Interviewer: The target is a helix-turn-helix domain-containing protein from Faecalibacillus intestinalis.

Target sequence: MSDDVRNIFQNNLLKYLKINGKTQTDISRDLNISLTTVSGWYHGINFPRPDKMQLLADYFHVNVEDLIREKNDSSIIESKKEKTIRAIRRASDNMTDEDLDKMIDLLSIAFKEAFNENEK

Starting minibinder: SSAAARARAAALGFIELLIIVREALPDVFERNPRLRRRFRRIARQALEFFERRGLIDYDRYEEQVLGQ

Predicted complex (target, then binder):
């Protein structure tokens, strides 16, 4: 394993944690990975095995290659989450307050249907 | 159990949706405090519901979902 790939991964991990608003503890809890293991990745001490790499890619909504590929100013790879955020922001520019109220109502409905139906 | 694992995955998915909405609409919420309060109420209800069922730690997600 070259030091360049480990450093590239470390930098991407820090970036995607920030973009997604997650901490090392969040990864540990959400993916059921020891905090010691996550900390080792965060500080550039260790490199994840392929199965953990795929879990991280799925967690951040990117491809494995996006975690190990060097970023530059003209080629920032957006996660699916980032694309969704930007799309909603653009759509909201053309929405009335009534439209936005309906969107908030839809969140409440989605919650009730997803978790009332799943409680059986 | 697999039912518990599915319930936790669904809870985390909904939390991620709430975070996406909050991050997409900061200008909307800034200019319309009523909409911000409505969103925060729904989000708080969801986090409390998930915590009561042992699916998440409310304090872990509070800042990401509700903001400062």
């Amino acid at each position: 394993m070259s030091d360049d790939v480990r450093n590239i991964f470390q930098n991407n991990l820090l970036k995607y944690l920030k973009i997604n608003g997650k901490t090392q503890t969040d990864i540990s809890r959400d993916l059921n990975i020891s905090l010691t293991t996550v900390s080792g990745w965060y500080h550039g001490i260790n490199f994840p095995r392929p199965d953990k790499m795929q879990l991280l890619a799925d967690y951040f909504h990117v491809n494995v290659e996006d975690l190990i590929r060097e970023k530059n100013d003209s080629s920032i790879i957006e996660s699916k989450k980032e694309k969704t955020i930007r799309a909603i922001r653009r759509a909201s520019d053309n929405m009335t307050d009534e439209d936005l109220d309906k969107m908030i109502d839809l969140l409440s409905i989605a919650f009730k249907e997803a978790f009332n139906e799943n409680e059986k | 159990s697999s039912a518990a694992a599915r319930a936790r995955a669904a809870a985390l998915g909904f939390i991620e949706l709430l975070i996406i909405v909050r991050e997409a609409l900061p200008d909307v919420f800034e200019r319309n405090p009523r909409l911000r309060r409505r969103f925060r109420r729904i989000a708080r209800q969801a986090l409390e519901f998930f915590e009561r069922r042992g699916l998440i730690d409310y304090d872990r997600y509070e800042e990401q979902v509700l903001g400062q």

All structures and binding outcomes here are computed predictions, not measurements.

How does N32R fare in the binder?

Designer: It ranks higher than the start and becomes the parent, the design that further edits build on. In a binder loop, Asn32 hydrogen-bonds to target Asp97. Arginine lies against that aspartate and forms salt bridges with both it and target Asp101, so a long, positive side chain seems to suit this acidic patch. Binder Arg31 also gains a bridge to Asp97, while binder Arg34 loses its own to Asp101.

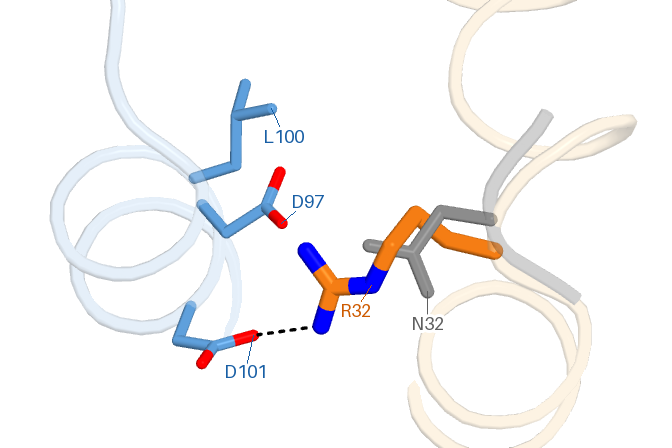
N32R beside target Asp97 and Asp101, with the old side chain gray, the new one orange and target residues blue. Dashes in these pictures mark polar contacts in a single prediction; the text goes by what most predictions agree on, which may be fewer bonds.

Interviewer: What about E23H/F39S/F49W?

Designer: That candidate ranks lower. Binder His23 and Trp49 keep their predecessors' contacts, but in helix 2, Phe39 spans target Ile104 and Leu107, and serine reaches only Ile104. Lost hydrophobic cover may be the cost, though the edits aren't separated.

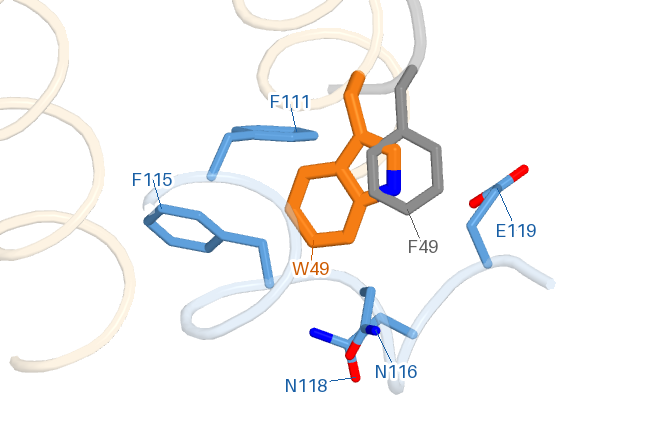
F49W with target Phe111, Phe115 and Glu119.

Interviewer: And E23Q/P26R, in helix 1?

Designer: The pair ranks higher, and both edits carry forward. Binder Gln23 stays against target Ile85 but drops a backbone hydrogen bond to target Arg89, and binder Arg26 has no lasting partner. Elsewhere, binder Glu16 gains a salt bridge to target Lys81. The edited residues' own contacts don't explain the gain.

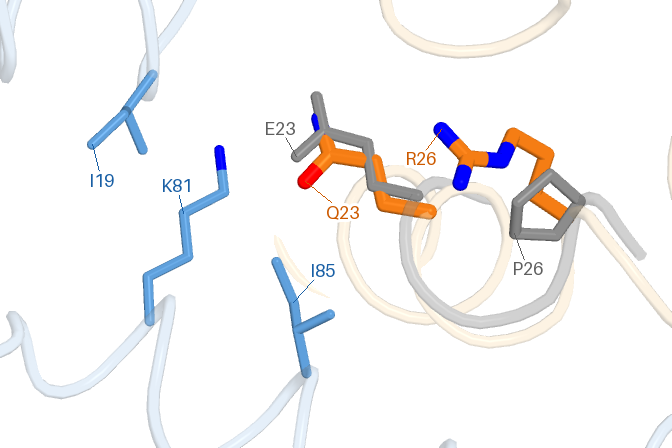
E23Q/P26R near target Lys81 and Ile85, with the old binder laid onto the new pose.

Interviewer: What does A24Y do?

Designer: It ranks far lower. The binder's Ala24 nestles against target Ile85, Ile88 and Arg89, and with tyrosine there the binder can't be placed reliably. Probably there is room for a methyl group but not a ring.

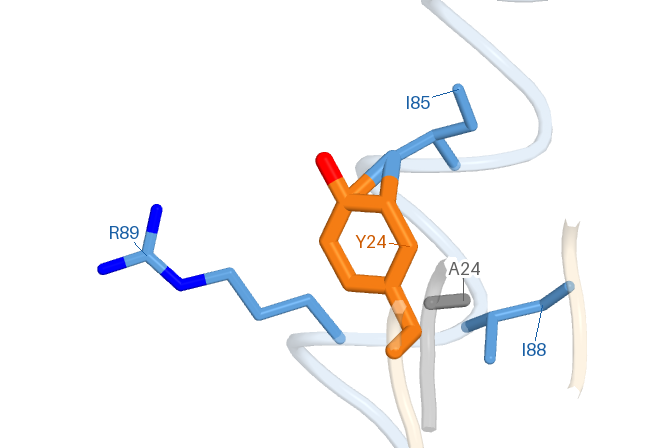
A24Y among target Ile85, Ile88 and Arg89.

Interviewer: How about A46Y/F50L, in helix 2?

Designer: This ranks far below the parent. Binder Ala46 touches target Phe111, and tyrosine extends to target Phe115 as well. Binder positions 49 and 50 both lose Phe111, and two helix 1 contacts go despite gains elsewhere. The new ring may crowd its neighbours, but either edit could contribute.

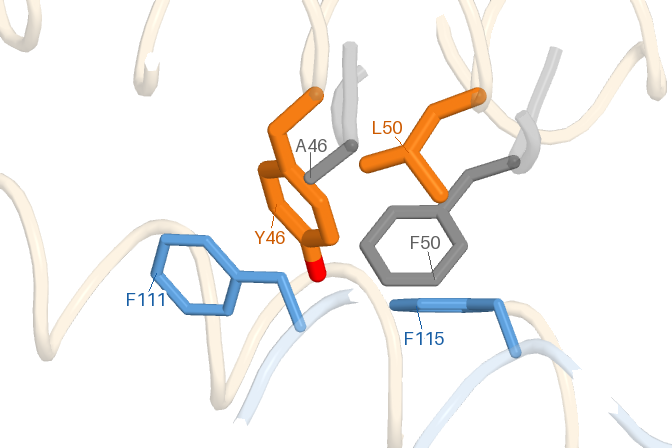
A46Y/F50L against target Phe111 and Phe115.

Interviewer: What happens with F49E?

Designer: The ranking is lower. Binder Phe49 rests on target Phe111 and Phe115, whereas glutamate keeps only Phe111. A charged group is likely a poor replacement against these nonpolar rings, even though binder Arg53 now reaches Phe115.

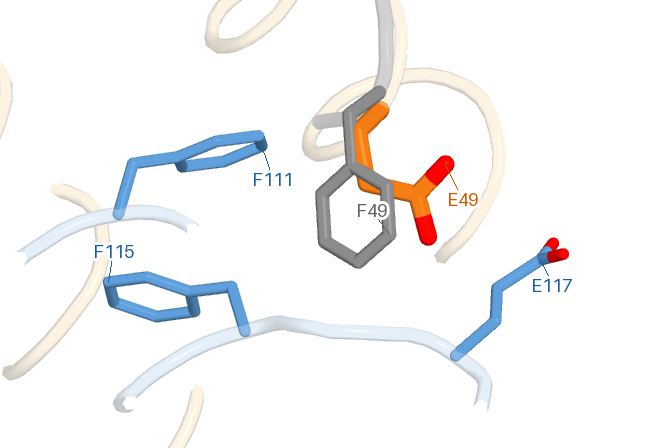
F49E with target Phe111, Phe115 and Glu117.

Interviewer: Where does Q23E/R32P land?

Designer: Far lower. Proline at binder position 32 only grazes target Asp97, giving up arginine's hydrogen bond and both salt bridges, and the binder shifts on the target. Binder Glu23 trades contact with target Ile85 for a backbone hydrogen bond to Arg89. I suspect the lost charge pairing, perhaps compounded by a stiffer loop.

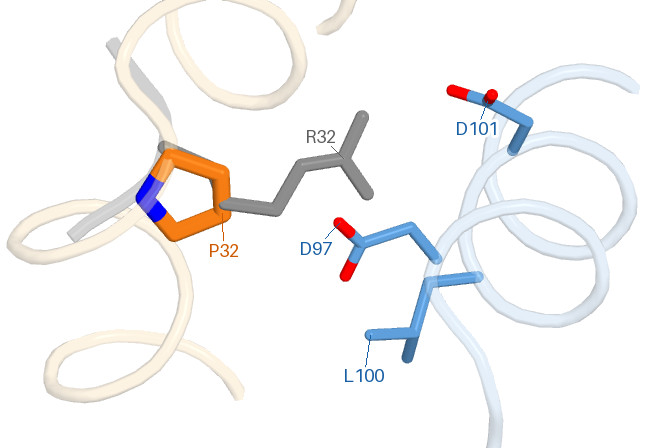
R32P beside target Asp97, Leu100 and Asp101.

Interviewer: And L35M/I42K?

Designer: Together they rank much lower. In helix 2, Met35 keeps leucine's contacts and adds target Asp97. Binder Ile42 sits on target Ile104 and Ser108, while lysine hydrogen-bonds to the serine and leaves Ile104, as does binder Phe29. Thinner packing around that isoleucine is a plausible cause.

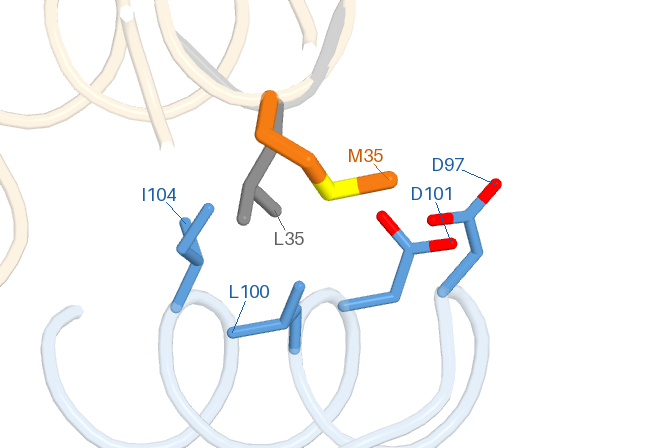
L35M among target Asp97, Leu100, Asp101 and Ile104, with the old binder overlaid on the new pose.

Interviewer: What of Q23E/I42K?

Designer: It also ranks far lower. Binder Glu23 adds a backbone hydrogen bond to target Arg89, and binder Lys42 keeps both of isoleucine's partners while bonding to target Ser108. However, binder Phe39 loses target Ile104, and binder Arg32 loses its bridge to target Asp101. The edit shared with the previous candidate suggests that charge at position 42 unsettles nearby packing.

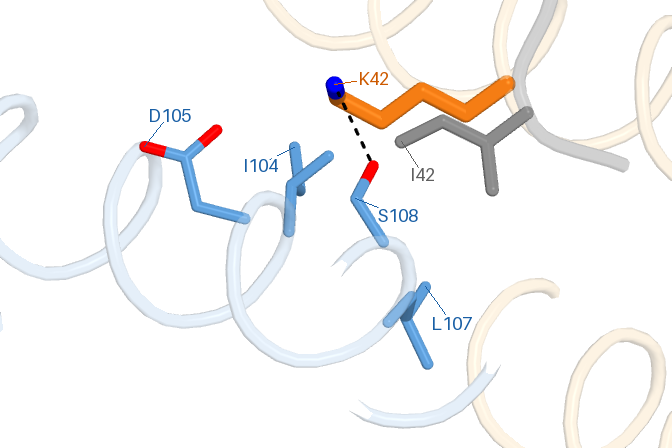
I42K with target Ile104, Leu107 and Ser108.

Interviewer: How does A24D/A46V compare?

Designer: It ranks far lower, with no dependable arrangement of the complex. Both binder alanines face hydrophobic target residues, Ala24 at Ile85 and Ile88, Ala46 at Phe111. Burying an aspartate could be costly, and valine's branching might add strain.

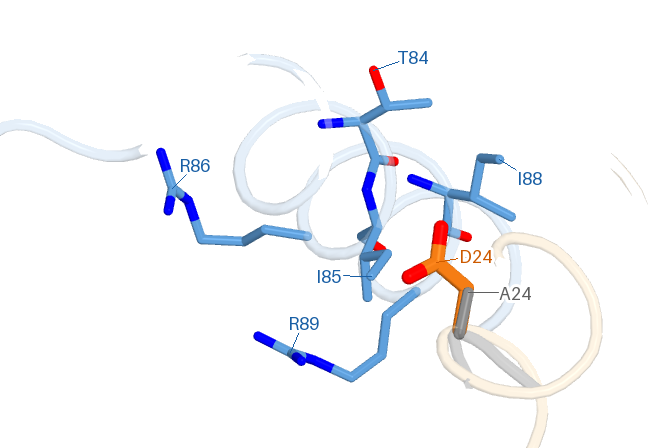
A24D near target Ile85, Ile88 and Arg89, with the candidate laid onto the parent's pose.

Interviewer: And L17M/Q23L/A24D?

Designer: Again the candidate ranks far lower. In the parent, these helix 1 positions meet target Leu107, Ile85, Ile88 and Arg89, but the new placement is too uncertain to read contacts from. The recurring Asp24 is my suspect, though it never appears alone.

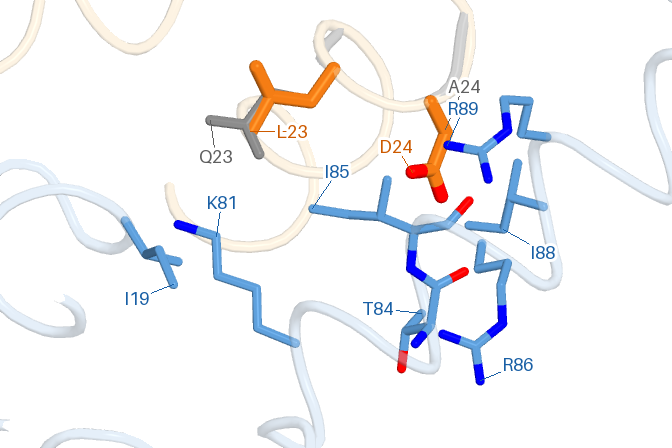
A24D and Q23L by target Ile85, Ile88 and Arg89, superimposed on the parent's pose.

Interviewer: What comes of F50Y?

Designer: A lower ranking. Binder Phe50 contacts target Phe111 and Phe115. Tyrosine holds only Phe111, and binder Ala10 and Phe14 lose Phe115 too. The added hydroxyl apparently disturbs this nonpolar cluster.

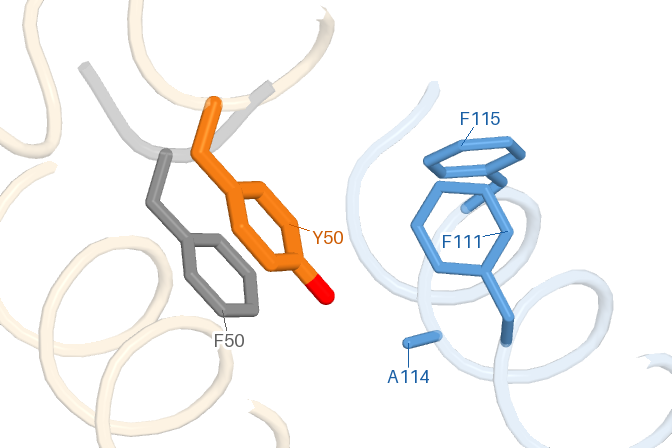
F50Y with target Phe111, Ala114 and Phe115.

Interviewer: How about I19L/A24L/R53V?

Designer: That ranks far lower, and no clear docking emerges. In the parent, binder Ile19 just brushes target Lys81 and binder Arg53 has no consistent contact, so the tightly placed Ala24 is the likelier source. Leucine is nonpolar, which suggests that size itself matters there.

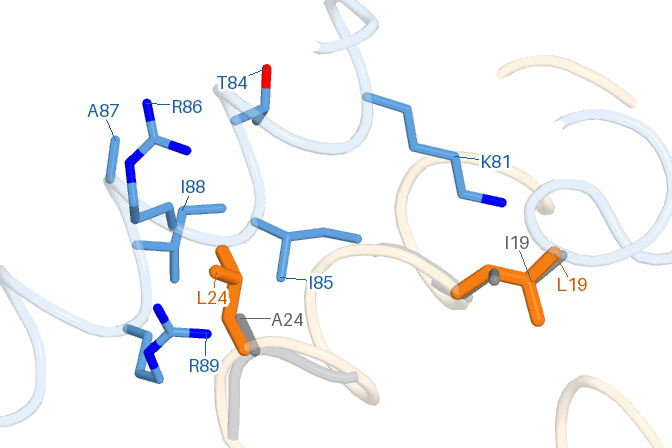
A24L and I19L near target Lys81, Ile85 and Ile88, shown on the parent's pose.

Interviewer: What about G13R/I19E/D27P?

Designer: It ranks higher and becomes the parent. All three edits lie in helix 1. Where isoleucine hardly reaches target Lys81, binder Glu19 lies against it and forms a salt bridge, replacing the one from binder Glu16. Binder Pro27 gains contact with target Arg89, while position 13 still has no stable partner. Binder Ala24 also regains its backbone hydrogen bond to Arg89, and binder Leu25 its contact with target Met103. Charge pairing and closer seating may both help, but no single edit can take the credit.

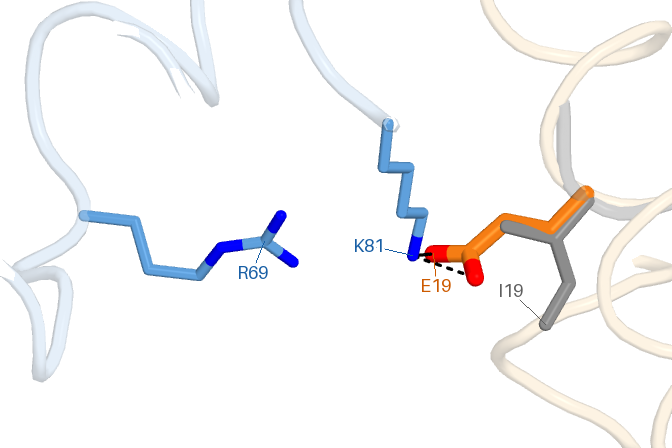
I19E with target Arg69 and Lys81, the old binder laid onto the new pose.

Interviewer: And F39H/A46Q?

Designer: This pair ranks lower than the new parent. Binder His39 keeps target Ile104 but loses Leu107, just as serine does. Binder Gln46 stays on target Phe111 and adds a hydrogen bond to the Leu107 backbone, which seemingly cannot offset making two hydrophobic sites more polar.

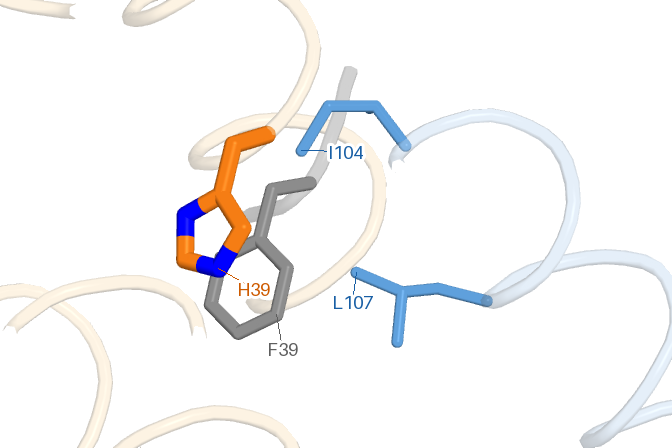
F39H beside target Ile104 and Leu107.

Interviewer: Where does E19L/A24R come out?

Designer: Much lower, without a trustworthy pose. Leucine cannot form the salt bridge to target Lys81, and arginine would bring bulk and positive charge next to target Ile85, Ile88 and Arg89. Either could hurt, though the result matches the other enlargements of binder Ala24.

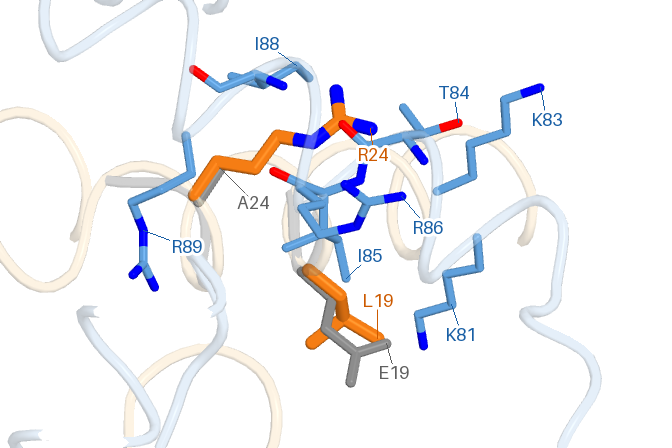
E19L/A24R near target Lys81, Ile85, Ile88 and Arg89, placed on the parent's pose.

Interviewer: How does E16S/E19I/I42R do?

Designer: It ranks far lower, and the binder's position is unresolved. The edits remove both acidic side chains near target Lys81 and put a long, charged one where binder Ile42 meets target Ile104 and Ser108. That echoes I42K, but the effects can't be untangled.

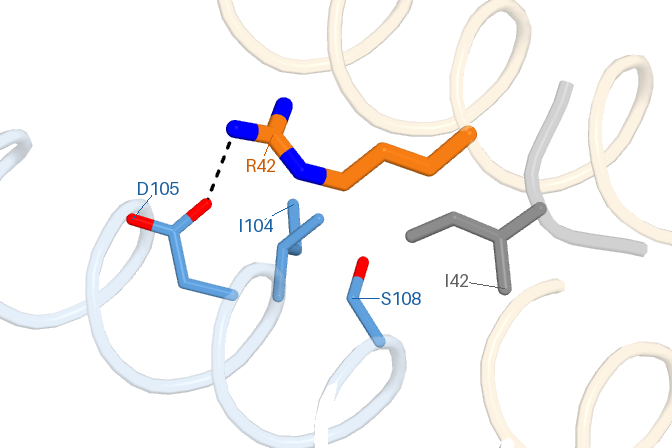
I42R with target Ile104, Asp105 and Ser108.

Interviewer: What does F50L do alone?

Designer: It ranks about level, so the parent stays. Like phenylalanine, leucine touches target Phe111 and Phe115, and binder Ala11 picks up Phe115. Position 50 seems to need nonpolar surface more than a ring. This also points toward A46Y in the earlier A46Y/F50L drop, although the parent differs.

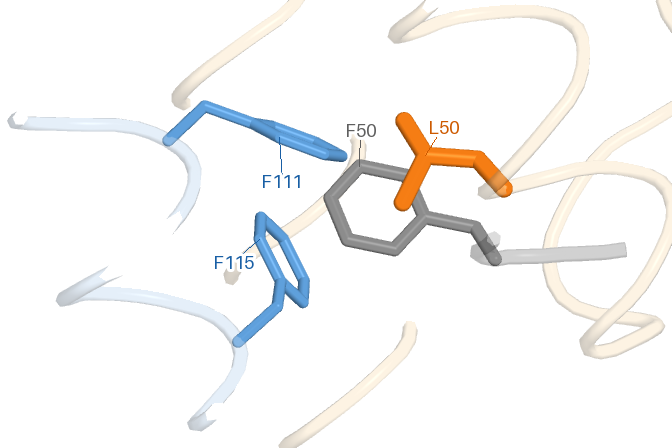
F50L against target Phe111 and Phe115.

Interviewer: And Q23E by itself?

Designer: The ranking is essentially unchanged, and the parent keeps Gln23. Either residue rests on target Ile85 and makes a backbone hydrogen bond to target Arg89. That tolerance suggests R32P and I42K drive the drops when paired with Q23E, and leaves the E23Q/P26R gain unexplained.

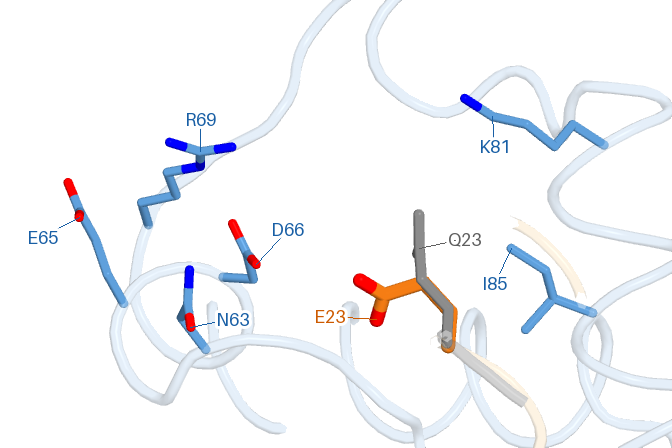
Q23E near target Lys81 and Ile85.

Interviewer: Which design is best overall?

Designer: The one carrying G13R/I19E/E23Q/P26R/D27P/N32R. It ranks far higher than the start, and its interface is predicted with confidence.

Final sequence: SSAAARARAAALRFIELLEIVRQALRPVFERRPRLRRRFRRIARQALEFFERRGLIDYDRYEEQVLGQ

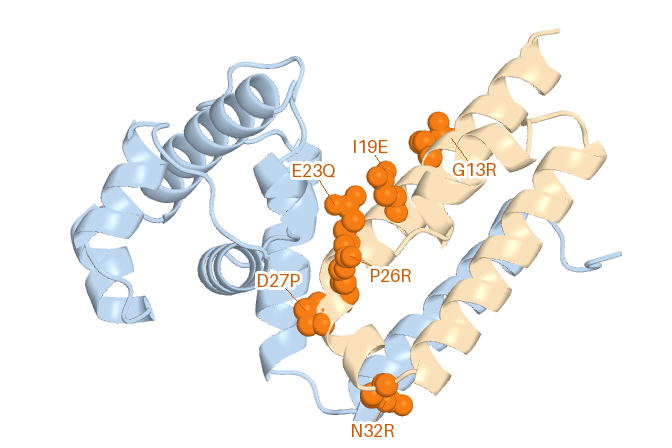
The final complex, with the target pale blue, the binder pale orange and side chains that differ from the start as orange spheres.

Interviewer: What does this target want from a binder?

Designer: The predictions favor a hydrophobic face with complementary charges at its edges. Binder Phe39 and Ile42 cover the target's Ile104, Leu107 and Ser108, supported by binder Leu17, Val21 and Phe29. Binder Phe14, Ala46, Phe49 and Phe50 gather around target Phe111 and Phe115, with leucine acceptable at 50. At the edges, the favored designs set binder Arg32 against target Asp97 and Asp101 and, on less direct evidence, binder Glu19 against target Lys81.

For predicted binding, keep alanine at binder position 24, against target Ile85 and Ile88, since every candidate that enlarges it ranks far lower. Avoid a negative charge at 49 and an added hydroxyl at 50. The combined edits also argue against polar residues at 39, positive charge at 42, bulk at 46 and proline at 32.